Student: A histidine sits on a helix of the flagellar protein FliJ from Desulfuromonadaceae, in a site it shares with leucines, aromatic rings and glutamates. What does that surface ask of a nanobody?

The target is: MAKFKLQTVLDYRERLESLAQQAHADALDRENRLLGELTAKRRELDSLREEFEDLQRKGLDAFEFSLYSNHIGHAMGQVADLVERWEAARDEVERRRQALCVASQERQLLEKLKEKHRNEAYAEELHKEAVQLDEVAVRQFRK

The starting nanobody is: QVQLQESGGGLVQPGGSLRLSCAASGTFRRFGLLGWYRQAPGKERELVASIVGDGFTIYAESVEGRFTISRDNVKNTLYLQMNSLKPEDTAMYYCRDSRSQSWGQGTQVTVSS

Computed backbone of the complex, before any changes:
Amino acid sequence: MAKFKLQTVLDYRERLESLAQQAHADALDRENRLLGELTAKRRELDSLREEFEDLQRKGLDAFEFSLYSNHIGHAMGQVADLVERWEAARDEVERRRQALCVASQERQLLEKLKEKHRNEAYAEELHKEAVQLDEVAVRQFRK
Amino acid sequence: QVQLQESGGGLVQPGGSLRLSCAASGTFRRFGLLGWYRQAPGKERELVASIVGDGFTIYAESVEGRFTISRDNVKNTLYLQMNSLKPEDTAMYYCRDSRSQSWGQGTQVTVSS
Repeated sequence: MAKFKLQTVLDYRERLESLAQQAHADALDRENRLLGELTAKRRELDSLREEFEDLQRKGLDAFEFSLYSNHIGHAMGQVADLVERWEAARDEVERRRQALCVASQERQLLEKLKEKHRNEAYAEELHKEAVQLDEVAVRQFRK
Repeated sequence: QVQLQESGGGLVQPGGSLRLSCAASGTFRRFGLLGWYRQAPGKERELVASIVGDGFTIYAESVEGRFTISRDNVKNTLYLQMNSLKPEDTAMYYCRDSRSQSWGQGTQVTVSS
């Protein structure tokens, strides 16, 4: 059985695909972590706004009005920052997905060449067996 | 009705440290606004530090870098770690739960040589 002469290149392409798979998974993890942080900060902001509104109806002194405003302003800034970072992470996931797709296609091309090589080698072995059987039959009829 | 009880005050030399605690009879809201305030004799009560949830904190400029506010939701306790204490930090310290509009009774901190 003849060895596939491009096996070393195929092994390399498999390693590149594996690395691209890991990079895509890492990007997904980062996007999910950022989404979790964003969700949590939005809940904090909503809670603060609800308390602020409730207390304003009950009567809230000027100092605590300012204190709530400061905390809410900061939370709003944190939400805005997390949205930008989450959107960037989402874009990175798409870039890594596309890179994985390319790496997979390159590996699959070599897999198809290996399959073609295997099929050609199998057909050649069948031909050699057929010739050998004919030779044996000819020898058995001469005596 | 939330009732608040401060503890941890005392007499300490300049540069020393104290940790104040505030225990509540009820549960602090997870995202509630809590704070520490102080009042020196003859002065108005002023904010020392405030915290929402486990997140953003606000400190008075005079204590930033030296004091740390924190909360333990399991123990339902608010803390103030005070390091590098100065004579001007001498005051009665009060815990505040803004939602319930509750104050504690206060704990005295005295910094003197």

Tutor: That is target His71, and the nanobody begins with Leu33, Ser50, Val52, Phe56 and Ile58 around it. Numbering runs sequentially along each chain, with no antibody scheme. All the structures and outcomes we discuss are computed predictions, and none is a measurement.

Student: What does leucine in place of the nanobody's Ile58, in CDR2, do?

Tutor: The mutant is predicted to bind more weakly. Ile58 rests against target His71, while the leucine version cannot be placed reliably. Both side chains are hydrophobic and equal in size, so the position of the branch may matter. Ile58 stays.

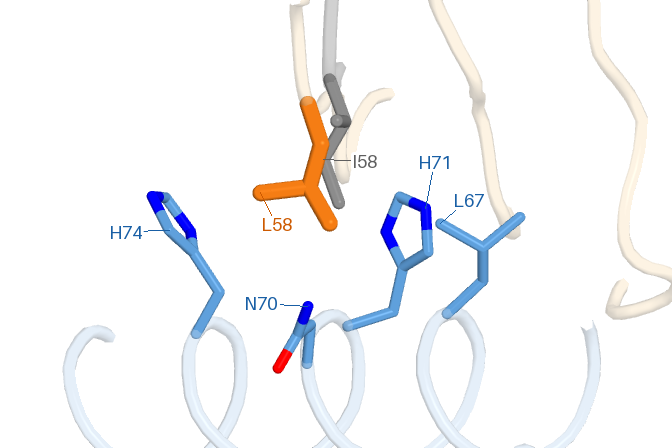
Leucine in place of Ile58 near target Leu67, Asn70, His71 and His74, with the old side chain gray, the new one orange and target residues blue. Only one of the repeated predictions is pictured each time, with dashes for its possible hydrogen bonds; the text counts only contacts that most of the models share.

Student: And histidine in place of Ile51, in the same loop?

Tutor: Predicted binding is far weaker, so the swap is dropped. Ile51 only grazes target His71, yet the mutant has no dependable binding arrangement. So slight a contact doesn't explain the loss.

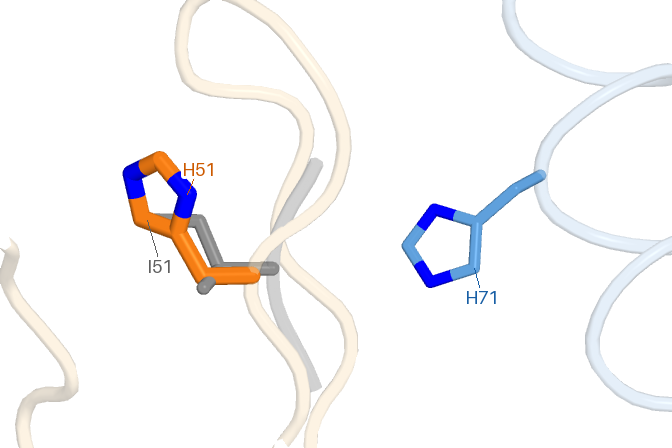
Histidine in place of Ile51, overlaid on the earlier design's pose beside target His71.

Student: What about aspartate in place of Gly55, also in CDR2?

Tutor: This one is predicted to bind more tightly and becomes the working design. Glycine has no lasting partner, whereas aspartate forms a salt bridge with target Lys41, which plausibly outweighs the like charge of nearby target Glu44. Elsewhere, binder Arg29 gains a bridge to target Asp54, and binder Phe31 reaches target Leu48 and Glu51, though the binder's Leu33, Phe56 and Ser98 give up contacts.

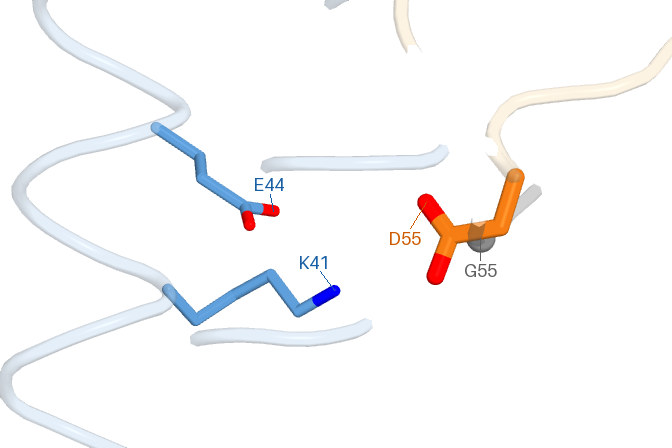
Aspartate in place of Gly55, with target Lys41 and Glu44.

Student: In CDR1, how does lysine in place of Phe31 fare?

Tutor: It is predicted to bind far more weakly than the working design. The ring lies across target Glu44, Ser47, Leu48 and Glu51, and its backbone hydrogen-bonds to target Tyr68. With lysine, no clear complex emerges. A positive charge looks suitable beside glutamates, but a flexible chain probably cannot replace that broad surface.

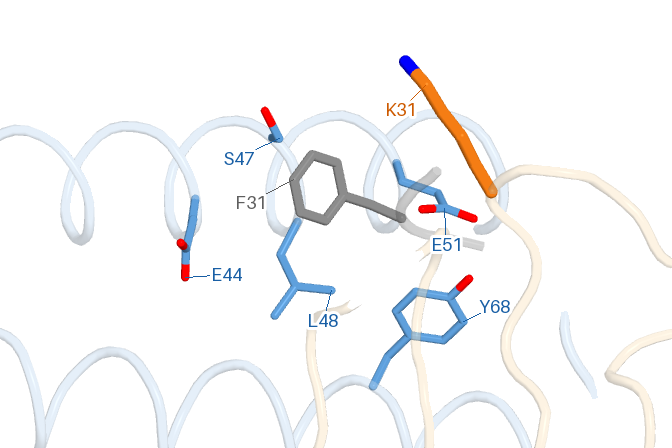
Lysine in place of Phe31, with target Glu44, Ser47, Leu48, Glu51 and Tyr68.

Student: Next door, what about leucine in place of Arg30?

Tutor: Expect much weaker binding. Arg30 merely brushes target Glu44, but the mutant's placement becomes uncertain. Arginine may offer general attraction to this acidic stretch or support its loop; the contacts alone can't say.

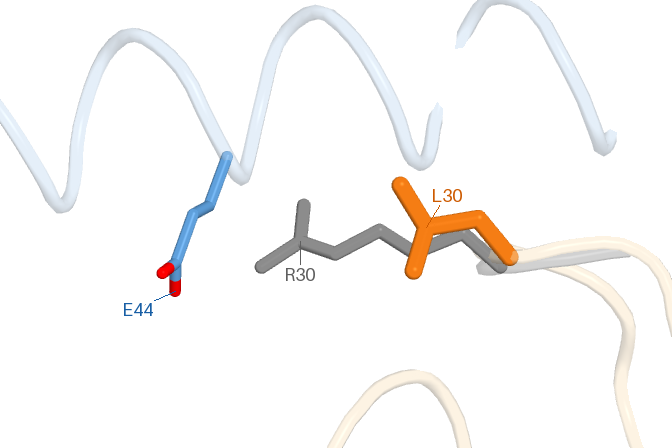
Leucine in place of Arg30, overlaid on the earlier design's pose near target Glu44.

Student: And glycine in place of Arg29?

Tutor: That mutant is also predicted to bind far more weakly. Arg29 lies against target Glu51 and forms salt bridges with it and Asp54, despite target Lys58 close by. The glycine version finds no convincing fit, probably because it removes those bridges and loosens CDR1.

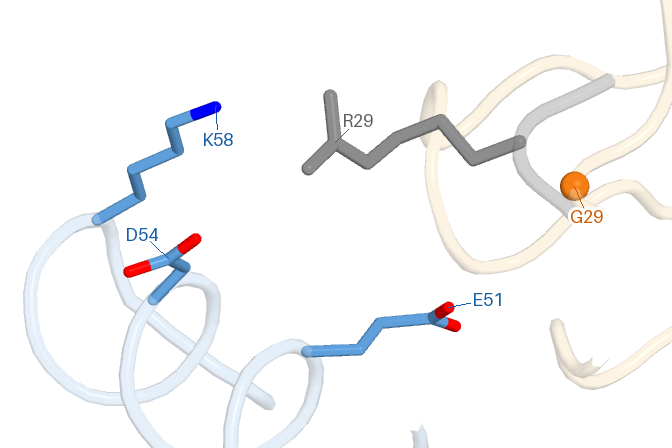
Glycine in place of Arg29, with target Glu51, Asp54 and Lys58.

Student: In CDR3, what happens with asparagine in place of Arg96?

Tutor: Predicted binding weakens sharply. Arg96 makes a salt bridge with target Glu64, and without it the nanobody has no reliable position. Asparagine is shorter and neutral, so it presumably lacks both the reach and the charge.

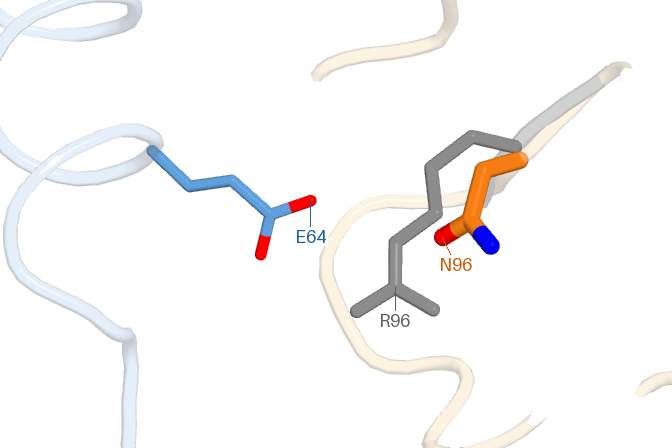
Asparagine in place of Arg96, overlaid on the earlier design's pose by target Glu64.

Student: How about histidine in place of Phe31?

Tutor: It is predicted to bind much more weakly. Phenylalanine's contacts along the target helix from Glu44 to Glu51 give way to an uncertain interface. Histidine is aromatic, but perhaps too small and polar here.

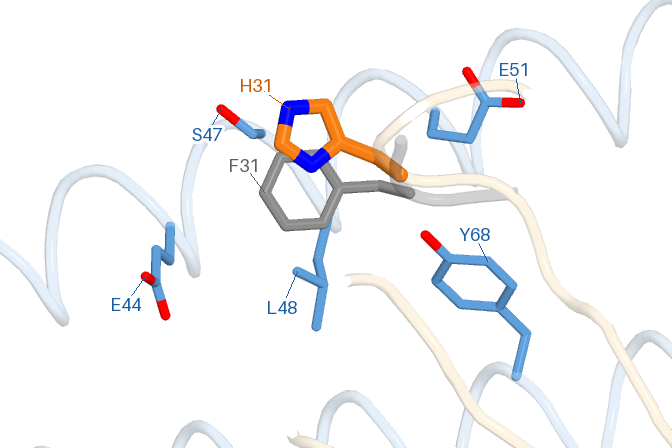
Histidine in place of Phe31, overlaid on the earlier design's pose with target Glu44, Ser47, Leu48, Glu51 and Tyr68.

Student: And threonine in place of Phe31?

Tutor: Again the prediction is far weaker binding, with no trustworthy arrangement. A short, branched side chain probably cannot span the stretch of helix that the ring covers.

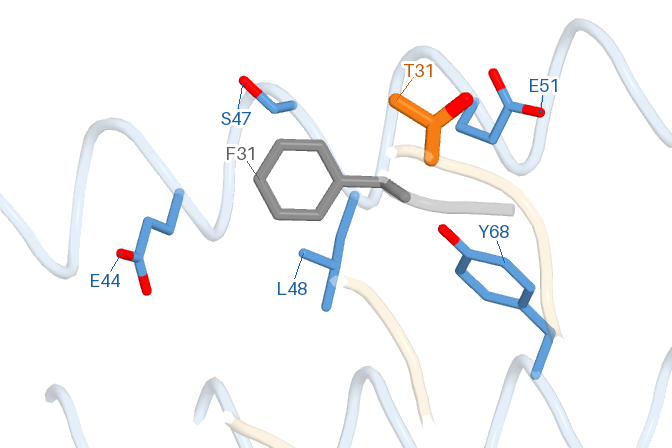
Threonine in place of Phe31, overlaid on the earlier design's pose with target Glu44, Ser47, Leu48, Glu51 and Tyr68.

Student: Back in CDR2, what does asparagine in place of Ile51 do?

Tutor: The mutant is predicted to bind far more weakly. Either residue only skims target His71. Binder Phe56 loses its backbone hydrogen bond to that histidine, while binder Ser98 and Arg99 gain contacts, so the interface offers no clear explanation. Since histidine also fares badly here, isoleucine may support the nanobody's own hydrophobic core. The working design still carries only Asp55.

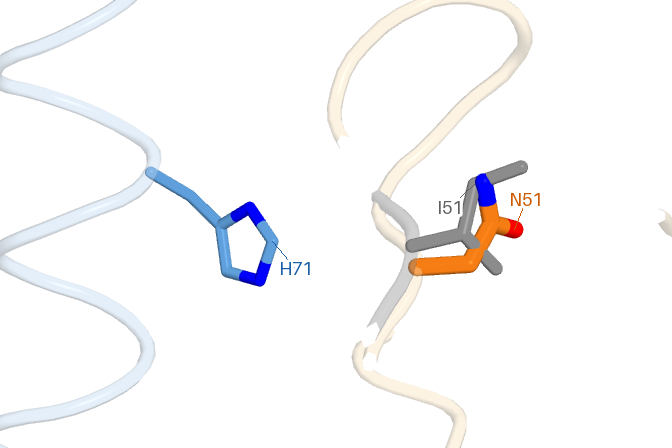
Asparagine in place of Ile51, with target His71.

Student: What about tyrosine in place of Phe31 together with phenylalanine in place of Arg99, in CDR3?

Tutor: With both, the nanobody is predicted to bind more tightly, and they join the working design. Tyr31 keeps the contacts with target Ser47, Leu48, Glu51 and Tyr68, though not Glu44. Where Arg99 hardly reaches target Leu55, Phe99 settles against Leu55 and Lys58, whose hydrocarbon portions suit a ring. Binder Ser98 regains its hydrogen bond to target Glu64, and binder Gln101 bonds to the target backbone. The swaps arrive together, so neither can take the credit alone.

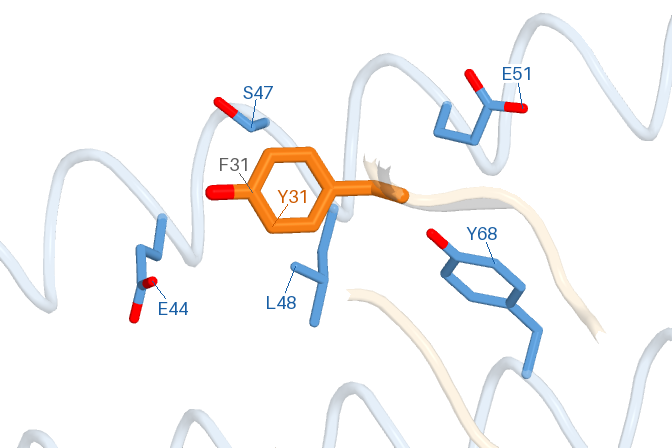
Tyrosine in place of Phe31, with target Glu44, Ser47, Leu48, Glu51 and Tyr68.

Student: Further along CDR3, how does glycine in place of Gln101 do?

Tutor: Its predicted binding is much weaker. Gln101 hydrogen-bonds to the backbone of target Lys58 and Gly59, and glycine holds no lasting contact. The swap likely removes an anchor where the target helix turns into a loop.

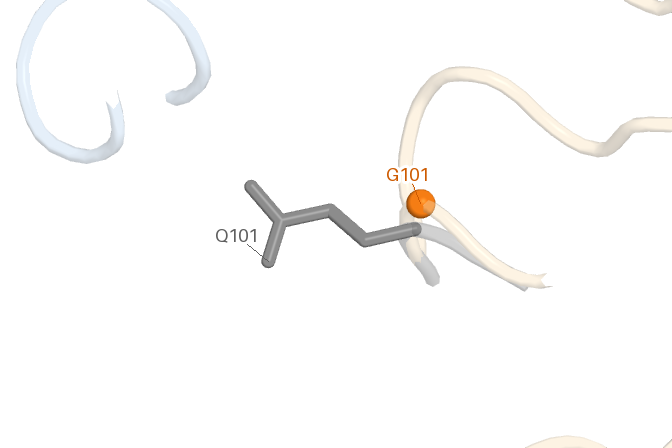
Glycine in place of Gln101, with the old binder overlaid on the new pose and no target residue close enough to draw.

Student: And valine in place of Tyr31?

Tutor: This mutant is predicted to bind far more weakly. Tyrosine covers target Ser47, Leu48 and Glu51, whereas valine leaves the docking unresolved. Hydrophobicity alone seems insufficient; the variants here point to a large, six-membered aromatic ring.

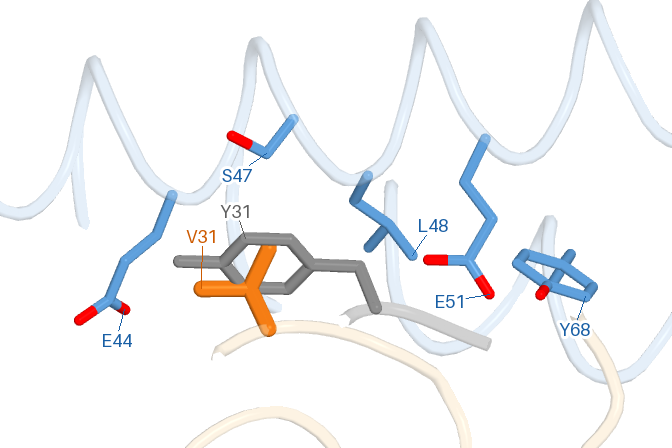
Valine in place of Tyr31, with target Glu44, Ser47, Leu48, Glu51 and Tyr68.

Student: What does asparagine in place of Arg96 do in the present working design?

Tutor: As before, it is predicted to bind much more weakly. The bridge to target Glu64 goes, and so does any credible placement. Tyr31 and Phe99 apparently cannot compensate, and Arg96 stays.

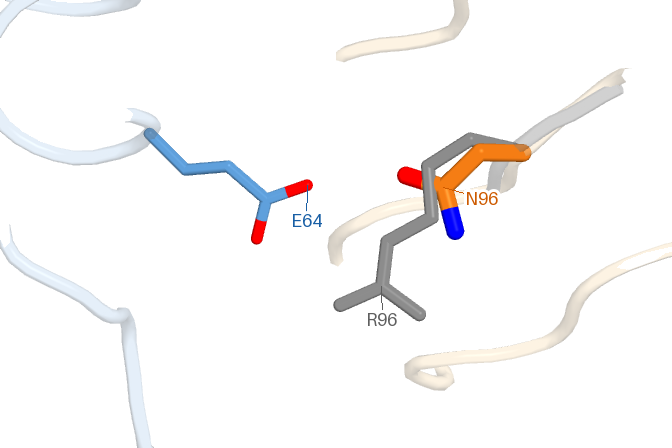
Asparagine in place of Arg96, overlaid on the earlier design's pose near target Glu64.

Student: What about asparagine in place of Phe56, in CDR2?

Tutor: The mutant is predicted to bind more tightly, and the swap is kept. Phe56 leans on target Glu44, Leu48 and Ala75, with a backbone hydrogen bond to His71. Asn56 retains that bond, nestles against His71, and adds hydrogen bonds to Glu44 and to both the side chain and backbone of His71. A small amide seems to satisfy these polar groups as the ring cannot.

The neighbours shift too. Binder Leu33 meets target His71, binder Val52 meets target Glu44, and binder Tyr31 trades target Leu48 and Glu51 for Arg43. Binder Arg29 loses its bridge to target Asp54.

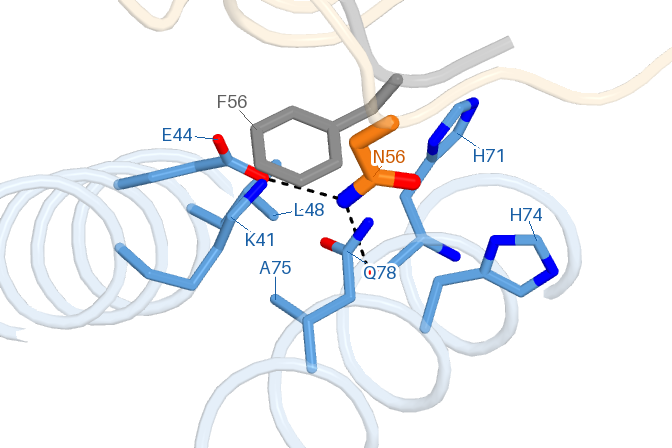
Asparagine in place of Phe56, with target Lys41, Glu44, Leu48, His71, His74, Ala75 and Gln78.

Student: Which design comes out best overall?

Tutor: The one carrying Tyr31, Asp55, Asn56 and Phe99. It is predicted to bind far more tightly than the starting nanobody, and its interface is modelled with confidence.

Its sequence is: QVQLQESGGGLVQPGGSLRLSCAASGTFRRYGLLGWYRQAPGKERELVASIVGDDNTIYAESVEGRFTISRDNVKNTLYLQMNSLKPEDTAMYYCRDSFSQSWGQGTQVTVSS

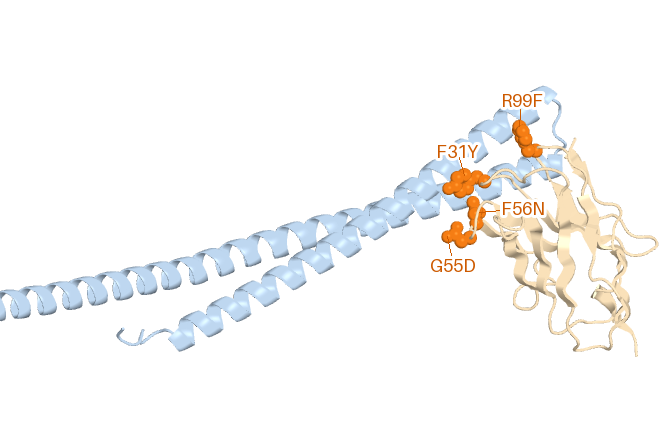
The whole final complex, with the target pale blue, the binder pale orange and side chains that differ from the start as orange spheres.

Student: So what does this target want from a binder?

Tutor: The predictions favor matched charges: binder Arg29 opposite target Glu51, Arg96 opposite Glu64, and Asp55 opposite Lys41. They favor phenylalanine or tyrosine at binder position 31 and, around target His71, asparagine at 56 and isoleucine at 58. Near target Leu55, they favor binder Gln101 and, at least alongside Tyr31, Phe99. The framework's Tyr37 and Leu47 cover target Phe63, although no swap tests them.

They disfavor smaller or non-aromatic side chains at binder position 31, and removing the arginines at 29 and 96 or the glutamine at 101. They also argue against treating the binder's Arg30 and Ile51 as free to change just because they scarcely touch the target.